Edits to an antibody Fv modelled against the flagellar protein FliT

The starting design is an antibody Fv whose heavy and light loops lie across a mostly helical face of FliT from Bacillales. All structures and effects on binding described here are computed estimates, and none has been tested experimentally.

Target sequence: MEQLVKFIQKTNQLASILEAGLPNEGREDYIQSIHDLLGEREQILKSLPDLSNKLDENVKQQLVNLEKNIYGIMLEQQNMIKKDLQVLQLKKKKNNEYAEPYENVSIDGMFLDKKK

Starting design: VH: QVQLVESGGGVVQPGRSLRLSCAASGFTVSDYGMHWVRQAPGKGLEWVAIIRGNGGNKYYADSVKGRFTISRDNSKNTLHLQMNSLRAEDTAIYYCARFNVRVGSDGTPRYDVVWGQGTTVTVSS VL: QSVLTQPPSVSEAPRQRVTISCSGSSSLSLIIDINWYQQFPGKAPKLLIYYDDDRHSGVSDRFSGSKSGTSASLAISGLQSEDEAYYYCAARDHVVRIIVFGGGTKLTVL

Structure prediction before any mutation:
């Protein structure tokens, strides 16, 4: 139970950072903060006991809804980064026809393969 | 130095409209979640609305849904609240606020809020 | 809609400890975080506590917060006359994406 409280606290912090929005500058630090919170949540999950019989169904549904809200914002921000990179690539193509594509810019850290 | 200055308050009759503005300096308004919070005379604080940083999702208190619209103008770096169908209970000081979370160099999330000084709206017949 | 209930006033002698309660209605989610604000008359609110128990930068360690479910408390130890103000709790509910303020508590230092 105390580990579940920690998980919820970290999840609320993650929600707050995501709701604050994707900055135009300092995105690397912002993405690192999200990555760090996701990592902290993962470590807490490893120590959580099986709670399937101990949680009220209302609490379970609230946790599902919270995770859905977080995931939705992360998808939105990934799409925004993707669009910004496409616009920048088009501007470089207009100004310099031989500009390299921005395939090397990684946004994978925002959408980790593991769901929380 | 971060600063928020509200304007556009005044005295209006019930059923009329007002548009509030909040001028931001020291930061880019589109980068942050921006809020309106009001306080009726002699009463407590009431959250009114948020526009989320980037993306622009908007959420409202039930007391104002369908009547109020939060927005921002990125070219002027301003936050706005369009208030339609005003009622006597909308009489209040209206604050704009920037709620923010940033991670410090020690890795700890830090929460902060910046408030304006408020603008007064009076709805009376 | 959702309500946070605070006592209208509390009072206590200087140097003593006071606790201000904040109770959520059944319409709030159980998964919330609580902020506490201080407000002097004619001034904008000042953040004291966020995420239930974290002190904002520059806030004295005489202020502490706690939460259990939808109920929260602000404790002020070593009361000083400068602590006389209105205190508000606010619930941030990331499930339903709203903020709810309590009605406020007037602290009087005797």
């Amino acid at each position: 139970m105390e580990q579940l409280v920690k998980f919820i606290q970290k999840t609320n912090q993650l929600a707050s950072i995501l709701e604050a929005g994707l900055p135009n500058e300092g995105r690397e630090d912002y993405i690192q903060s999200i990555h760090d919170l996701l990592g902290e949540r993962e470590q807490i999950l490893k120590s959580l006991p099986d709670l399937s019989n101990k949680l009220d169904e209302n609490v379970k549904q609230q946790l599902v809804n919270l995770e859905k809200n977080i995931y939705g914002i992360m998808l939105e921000q990934q799409n925004m980064i993707k669009k910004d990179l496409q616009v920048l690539q088009l501007k470089k193509k207009k100004n310099n026809e031989y500009a390299e594509p921005y395939e090397n810019v990684s946004i994978d850290g925002m959408f980790l393969d593991k769901k929380k | 130095q971060v600063q928020l200055v509200e304007s556009g308050g005044g005295v209006v009759q019930p059923g009329r409209s007002l548009r509030l503005s909040c001028a931001a300096s020291g930061f880019t308004v589109s980068d942050y979640g921006m809020h309106w919070v009001r306080q009726a005379p002699g009463k407590g604080l009431e959250w009114v609305a948020i526009i989320r940083g980037n993306g622009g999702n908007k959420y409202y208190a039930d007391s104002v849904k369908g009547r109020f619209t939060i927005s921002r103008d990125n070219s002027k770096n301003t936050l706005h609240l369009q208030m339609n169908s005003l009622r006597a209970e909308d009489t209040a000081i209206y604050y704009c606020a920037r709620f923010n979370v940033r991670v410090g160099s020690d890795g700890t999330p830090r929460y902060d809020v910046v408030w304006g000084q408020g603008t007064t709206v009076t709805v009376s017949s | 809609q959702s309500v946070l209930t605070q006592p209208p006033s509390v009072s206590e002698a200087p140097r003593q400890r006071v606790t201000i309660s904040c109770s959520g209605s059944s319409s709030l989610s159980l998964i919330i975080d609580i902020n506490w604000y201080q407000q002097f008359p004619g001034k904008a609110p000042k953040l004291l506590i966020y995420y239930d128990d974290d002190r904002h930068s520059g806030v004295s360690d005489r202020f502490s917060g706690s939460k259990s479910g939808t109920s929260a408390s602000l404790a002020i130890s070593g009361l000083q006359s400068e602590d006389e103000a209105y205190y508000y709790c606010a619930a941030r509910d990331h499930v339903v994406r709203i903020i709810v303020f309590g009605g406020g508590t007037k602290l009087t230092v005797l």

Numbering is sequential along each chain. Antibody residues are marked heavy or light, and unmarked residues belong to the target. CDR-L1 rests on I8, V59, Q62 and L63, CDR-L2 on Q13 and S16, and CDR-L3 between the N12 to E19 stretch and N69. CDR-H3 covers S16, I17 and S33, while CDR-H1 and CDR-H2 reach the target loop around L22 and N24.

1. The first variant combines light S29→T and light I31→R in CDR-L1. The serine only grazes Q62, whereas the isoleucine packs against I8, Q62 and L63. Predicted binding is greatly reduced, and no reliable pose emerges. A charged arginine probably suits this largely hydrophobic patch poorly, although the edits are not tested separately.

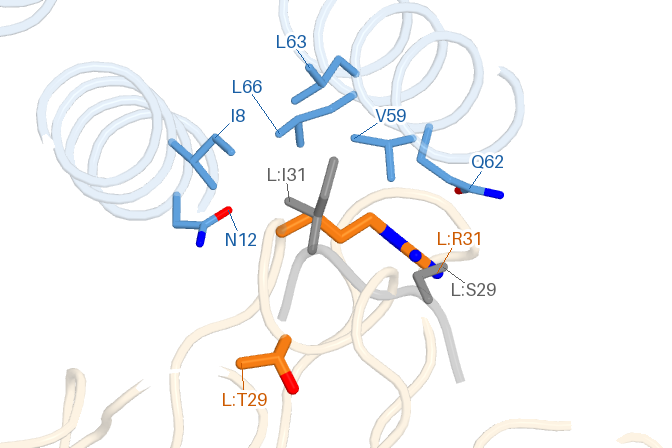
Light I31→R and light S29→T near target I8, Q62 and L63, with old side chains gray, new ones orange and target residues blue. In every panel, a dashed line is a polar contact in that particular model; a bond that most other predictions lack is treated as absent in the text.

2. Light I32→L changes a CDR-L1 residue in marginal contact with N12. The modelled interface improves, and this becomes the working design. Leucine is equally peripheral, but heavy P109 gains packing on Q13 and L37, and heavy R52 trades its E76 salt bridge and I73 contact for a hydrogen bond to the E19 backbone. The benefit may come indirectly, through how the Fv sits.

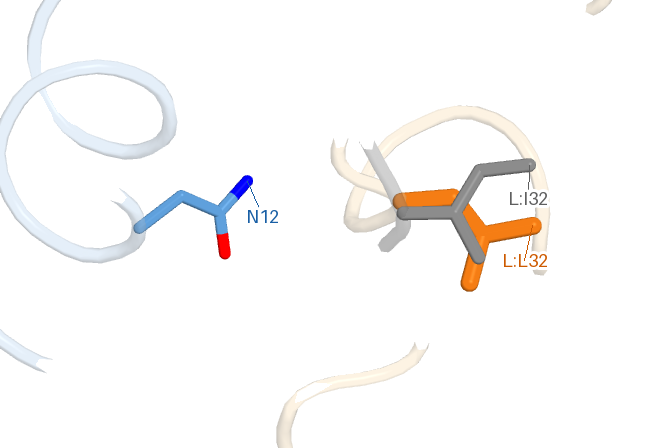
Light I32→L beside target N12.

3. Light L32→R puts a long, charged side chain at the same position, where leucine brushes N12. This variant is predicted to bind worse and is set aside. Arginine adds no direct contact, heavy P109 leaves L37, and heavy R52 returns from the E19 backbone to E76, suggesting that the previous adjustment is partly undone.

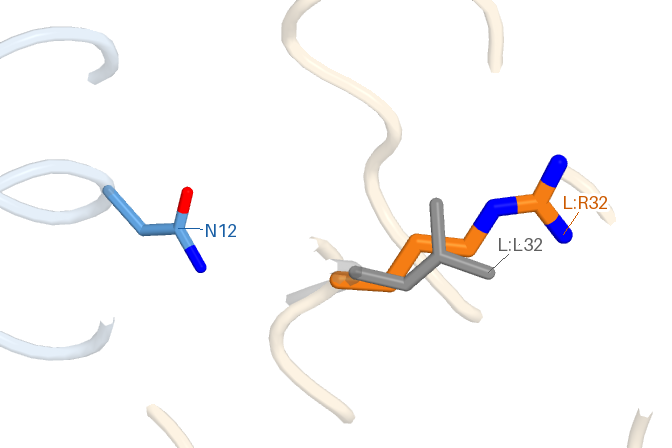
Light L32→R next to target N12.

4. In CDR-H3, heavy P109→I replaces a proline that packs against Q13, I17 and L37. Predicted binding is reduced, so proline stays. Isoleucine reaches the same residues, but heavy V101 loses A20 and light Y51 loses its packing on S16. The proline ring may help hold the loop in shape.

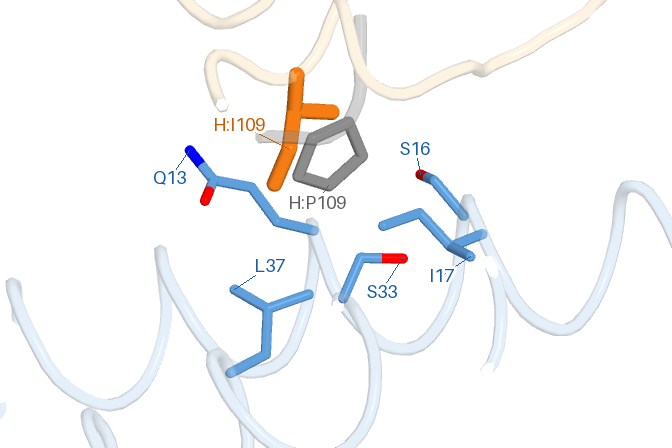
Heavy P109→I among target Q13, I17 and L37.

5. Light Y51→L (CDR-L2) is paired with light H94→E (CDR-L3). The tyrosine packs on Q13 and S16 and hydrogen-bonds to Q9 and S16. The histidine lies against N12, A15, S16 and E19, bonding to E19 and, through its backbone, to N69. The modelled interface deteriorates sharply, and both edits are dropped. No dependable pose is found. Repulsion between the new glutamate and E19 is plausible, but the leucine could also contribute.

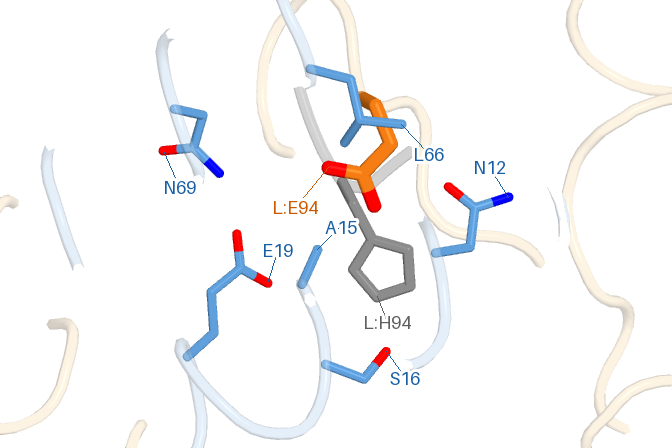
Light H94→E near target N12, A15, S16 and E19.

6. Light L32→T tries a small polar residue in place of the leucine at the edge of N12. The variant is predicted to bind worse, and leucine is kept. Threonine also hardly meets N12, while the heavy P109 contact with L37 and the light S27 bond to D56 disappear. Leucine fares best of the residues tried here, perhaps by supporting the shape of CDR-L1.

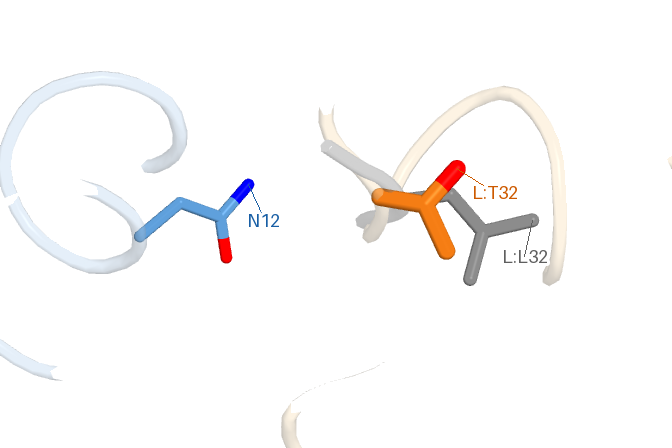
Light L32→T alongside target N12.

7. Light D52→Q removes a negative charge from CDR-L2, where the aspartate makes slight contact with Q9. Predicted binding is reduced, and the edit is not kept. Glutamine is no more engaged with Q9. Light Y51 loses its bond to S16 and heavy P109 its packing on L37, but other contacts form, so the cause is unclear.

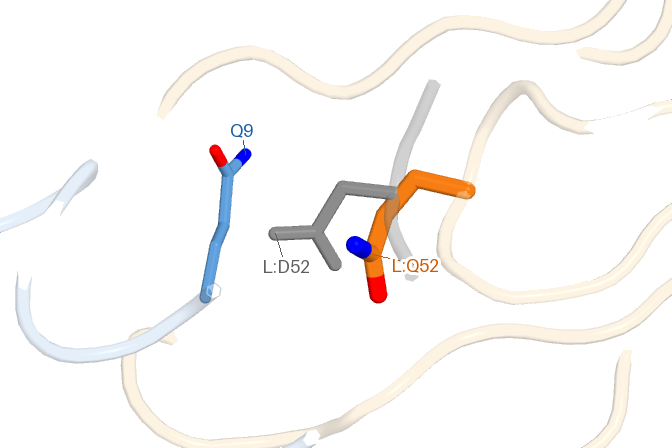
Light D52→Q close to target Q9.

8. Heavy G33→N adds a side chain in CDR-H1, where glycine has no consistent target contact. Predicted binding is improved, and the edit joins the working design. Asparagine hydrogen-bonds to the E19 backbone, and heavy V103 gains D29, although heavy V101 loses A20. The short amide appears to reach a polar partner that glycine leaves unused.

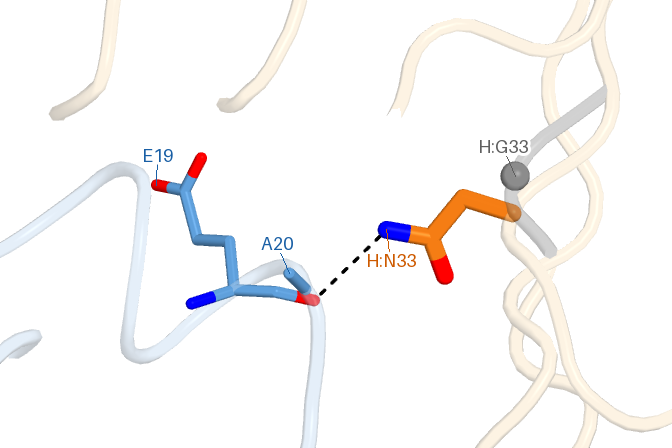
Heavy G33→N by target E19 and A20.

9. Heavy R52→W (CDR-H2) and heavy V101→A (CDR-H3) are made together. The arginine packs on E19 and bonds to its backbone, and the valine packs on S16 and I17. The pair is predicted to bind better, and both edits are carried forward. Tryptophan spans E19 and I73, alanine retains S16, and light D33 and light R92 gain bonds to S16 as light Y51 loses one. A broad ring and a smaller residue near the helix may allow a closer fit, but neither can be credited alone.

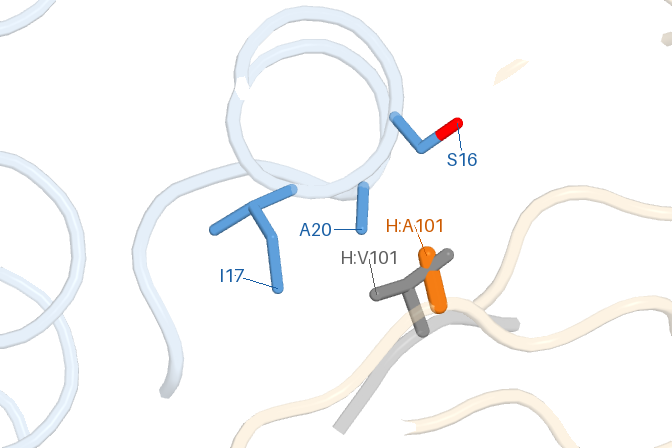
Heavy V101→A facing target S16, I17 and A20.

10. Light L30→I alters a CDR-L1 leucine that rests on I8. Predicted binding is essentially unchanged, and the working design keeps leucine. Isoleucine makes the same contact, so this hydrophobic spot seems to accept either shape.

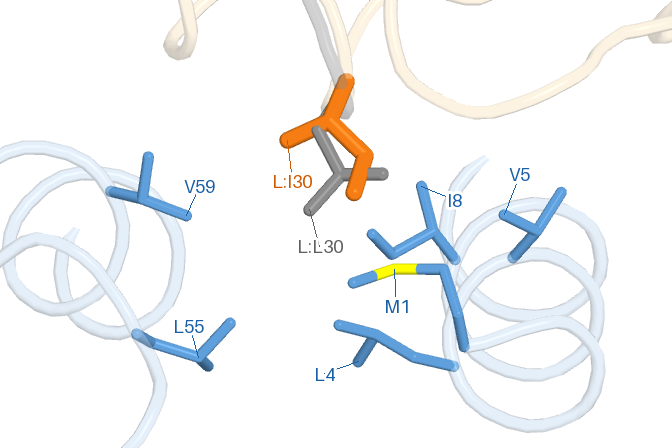
Light L30→I near target L4, V5, I8 and V59.

11. Light H94→D replaces the histidine that packs on N12, A15, S16 and E19 and hydrogen-bonds to S16, E19 and N69. The variant is predicted to bind far worse and is discarded. It yields no reliable pose. Losing the ring and placing a carboxylate beside E19 probably both hurt, consistent with variant 5.

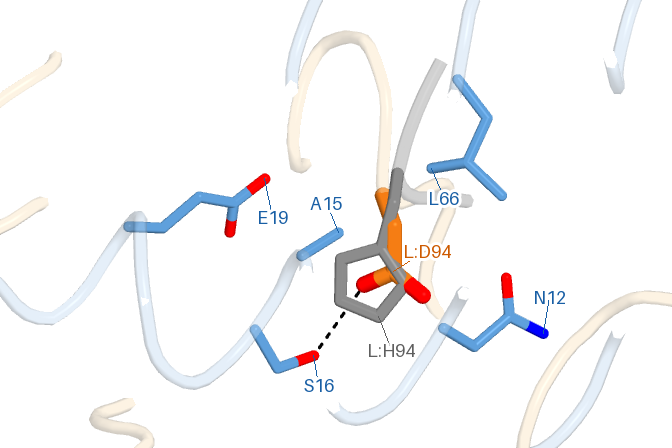
Light H94→D among target N12, A15, S16 and E19.

12. Heavy W52→H accompanies light H94→L. The tryptophan covers E19 and I73, and the histidine makes the contacts just described. The modelled interface deteriorates, and neither edit is retained. Heavy H52 bonds to E19 but misses I73. Light L94 keeps A15, S16 and the backbone bond to N69, but loses N12, E19 and the bond to S16. Either change could be responsible, though a pose survives with this uncharged replacement for light H94.

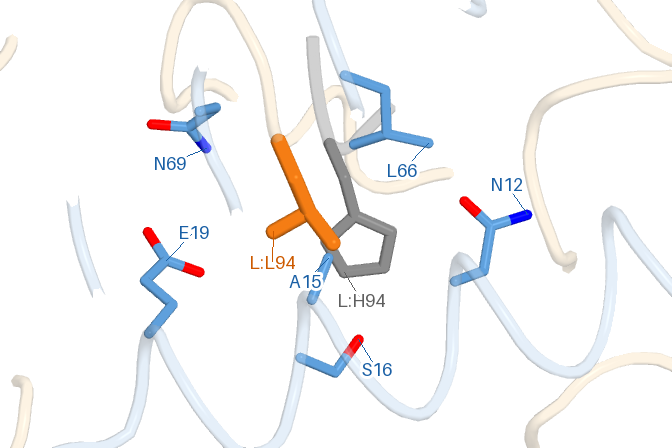
Light H94→L near target A15, S16, E19 and N69.

13. Heavy D31→R (CDR-H1) and light D33→Y (CDR-L1) replace two aspartates. The first hydrogen-bonds to N24, and the second packs on N12 and bonds to S16. Predicted binding is greatly reduced, so both aspartates remain. Arginine merely packs on N24, while tyrosine keeps the old contacts. Heavy G107 loses its bond to S33, and light R92 shifts from S16 to E19. The larger side chains may disturb the fit, but these changes do not fully explain so large a loss.

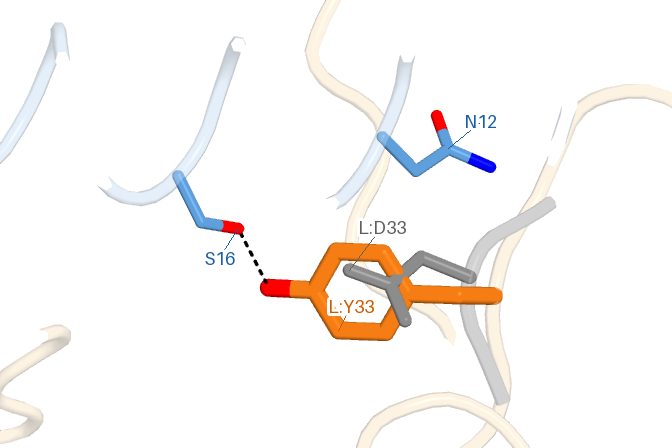
Light D33→Y beside target N12 and S16.

14. Light Y51→S shortens a residue that packs on Q13 and S16 and bonds to Q9 through its backbone. Predicted binding stays about the same, and tyrosine is retained. Serine preserves the Q9 bond, and both it and light D54 bond to Q13. These polar contacts may offset the lost ring packing and some contacts lost in CDR-H3 and CDR-L3.

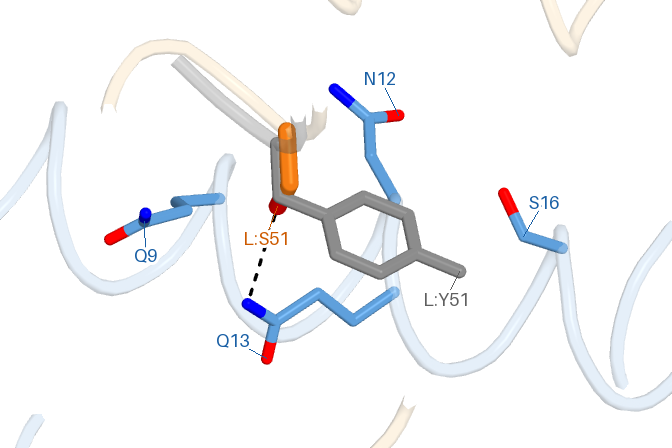
Light Y51→S near target Q9, Q13 and S16.

15. Light D33→G is combined with light V95→A in CDR-L3. The aspartate engages N12 and S16, while the valine packs on Q62, N65 and L66 and makes a backbone bond to N69. The modelled interface deteriorates markedly, and the working design stands. Glycine scarcely reaches N12, and alanine only skims Q62, N65 and N69. Trimming both probably leaves the interface underfilled, though their shares are unknown.

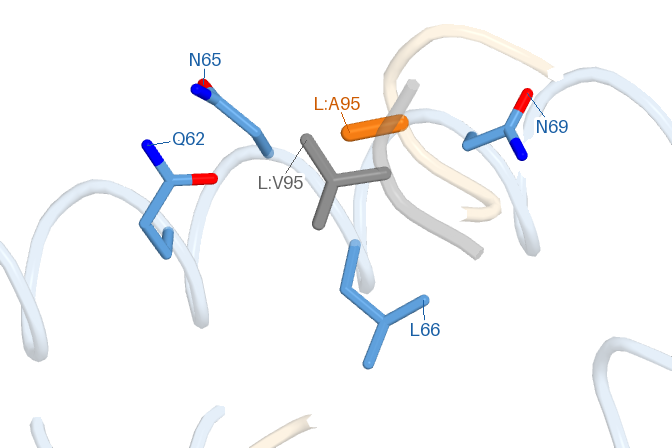
Light V95→A opposite target Q62, N65, L66 and N69.

The best design is variant 9, carrying light I32→L, heavy G33→N, heavy R52→W and heavy V101→A. It has a confidently modelled interface and is predicted to bind far better than the start.

Final design: VH: QVQLVESGGGVVQPGRSLRLSCAASGFTVSDYNMHWVRQAPGKGLEWVAIIWGNGGNKYYADSVKGRFTISRDNSKNTLHLQMNSLRAEDTAIYYCARFNARVGSDGTPRYDVVWGQGTTVTVSS VL: QSVLTQPPSVSEAPRQRVTISCSGSSSLSLILDINWYQQFPGKAPKLLIYYDDDRHSGVSDRFSGSKSGTSASLAISGLQSEDEAYYYCAARDHVVRIIVFGGGTKLTVL

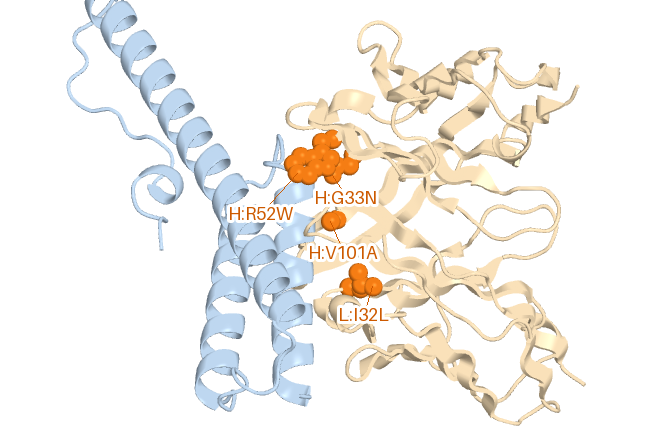
The final complex, with the target pale blue, the Fv pale orange and side chains that differ from the start as orange spheres.

The predictions favor a binder centred on the helix from N12 to E19. Light H94 supplies a hydrogen-bonding ring there, light D33 a short polar partner for S16, and heavy N33 an amide for the E19 backbone. Tryptophan at heavy 52, covering E19 and I73, is favored jointly with alanine at heavy 101. On the flanks, the models keep aliphatic side chains at light 30, 31 and 95 against I8, L63 and L66, and prefer proline at heavy 109 and leucine at light 32. Light 30 accepts leucine or isoleucine, and light 51 tyrosine or serine. The clearest thing to avoid is an acid at light 94, beside E19. Evidence from paired edits also argues against arginine at light 31, enlarging heavy D31 and light D33 together, and trimming light D33 and light V95 together.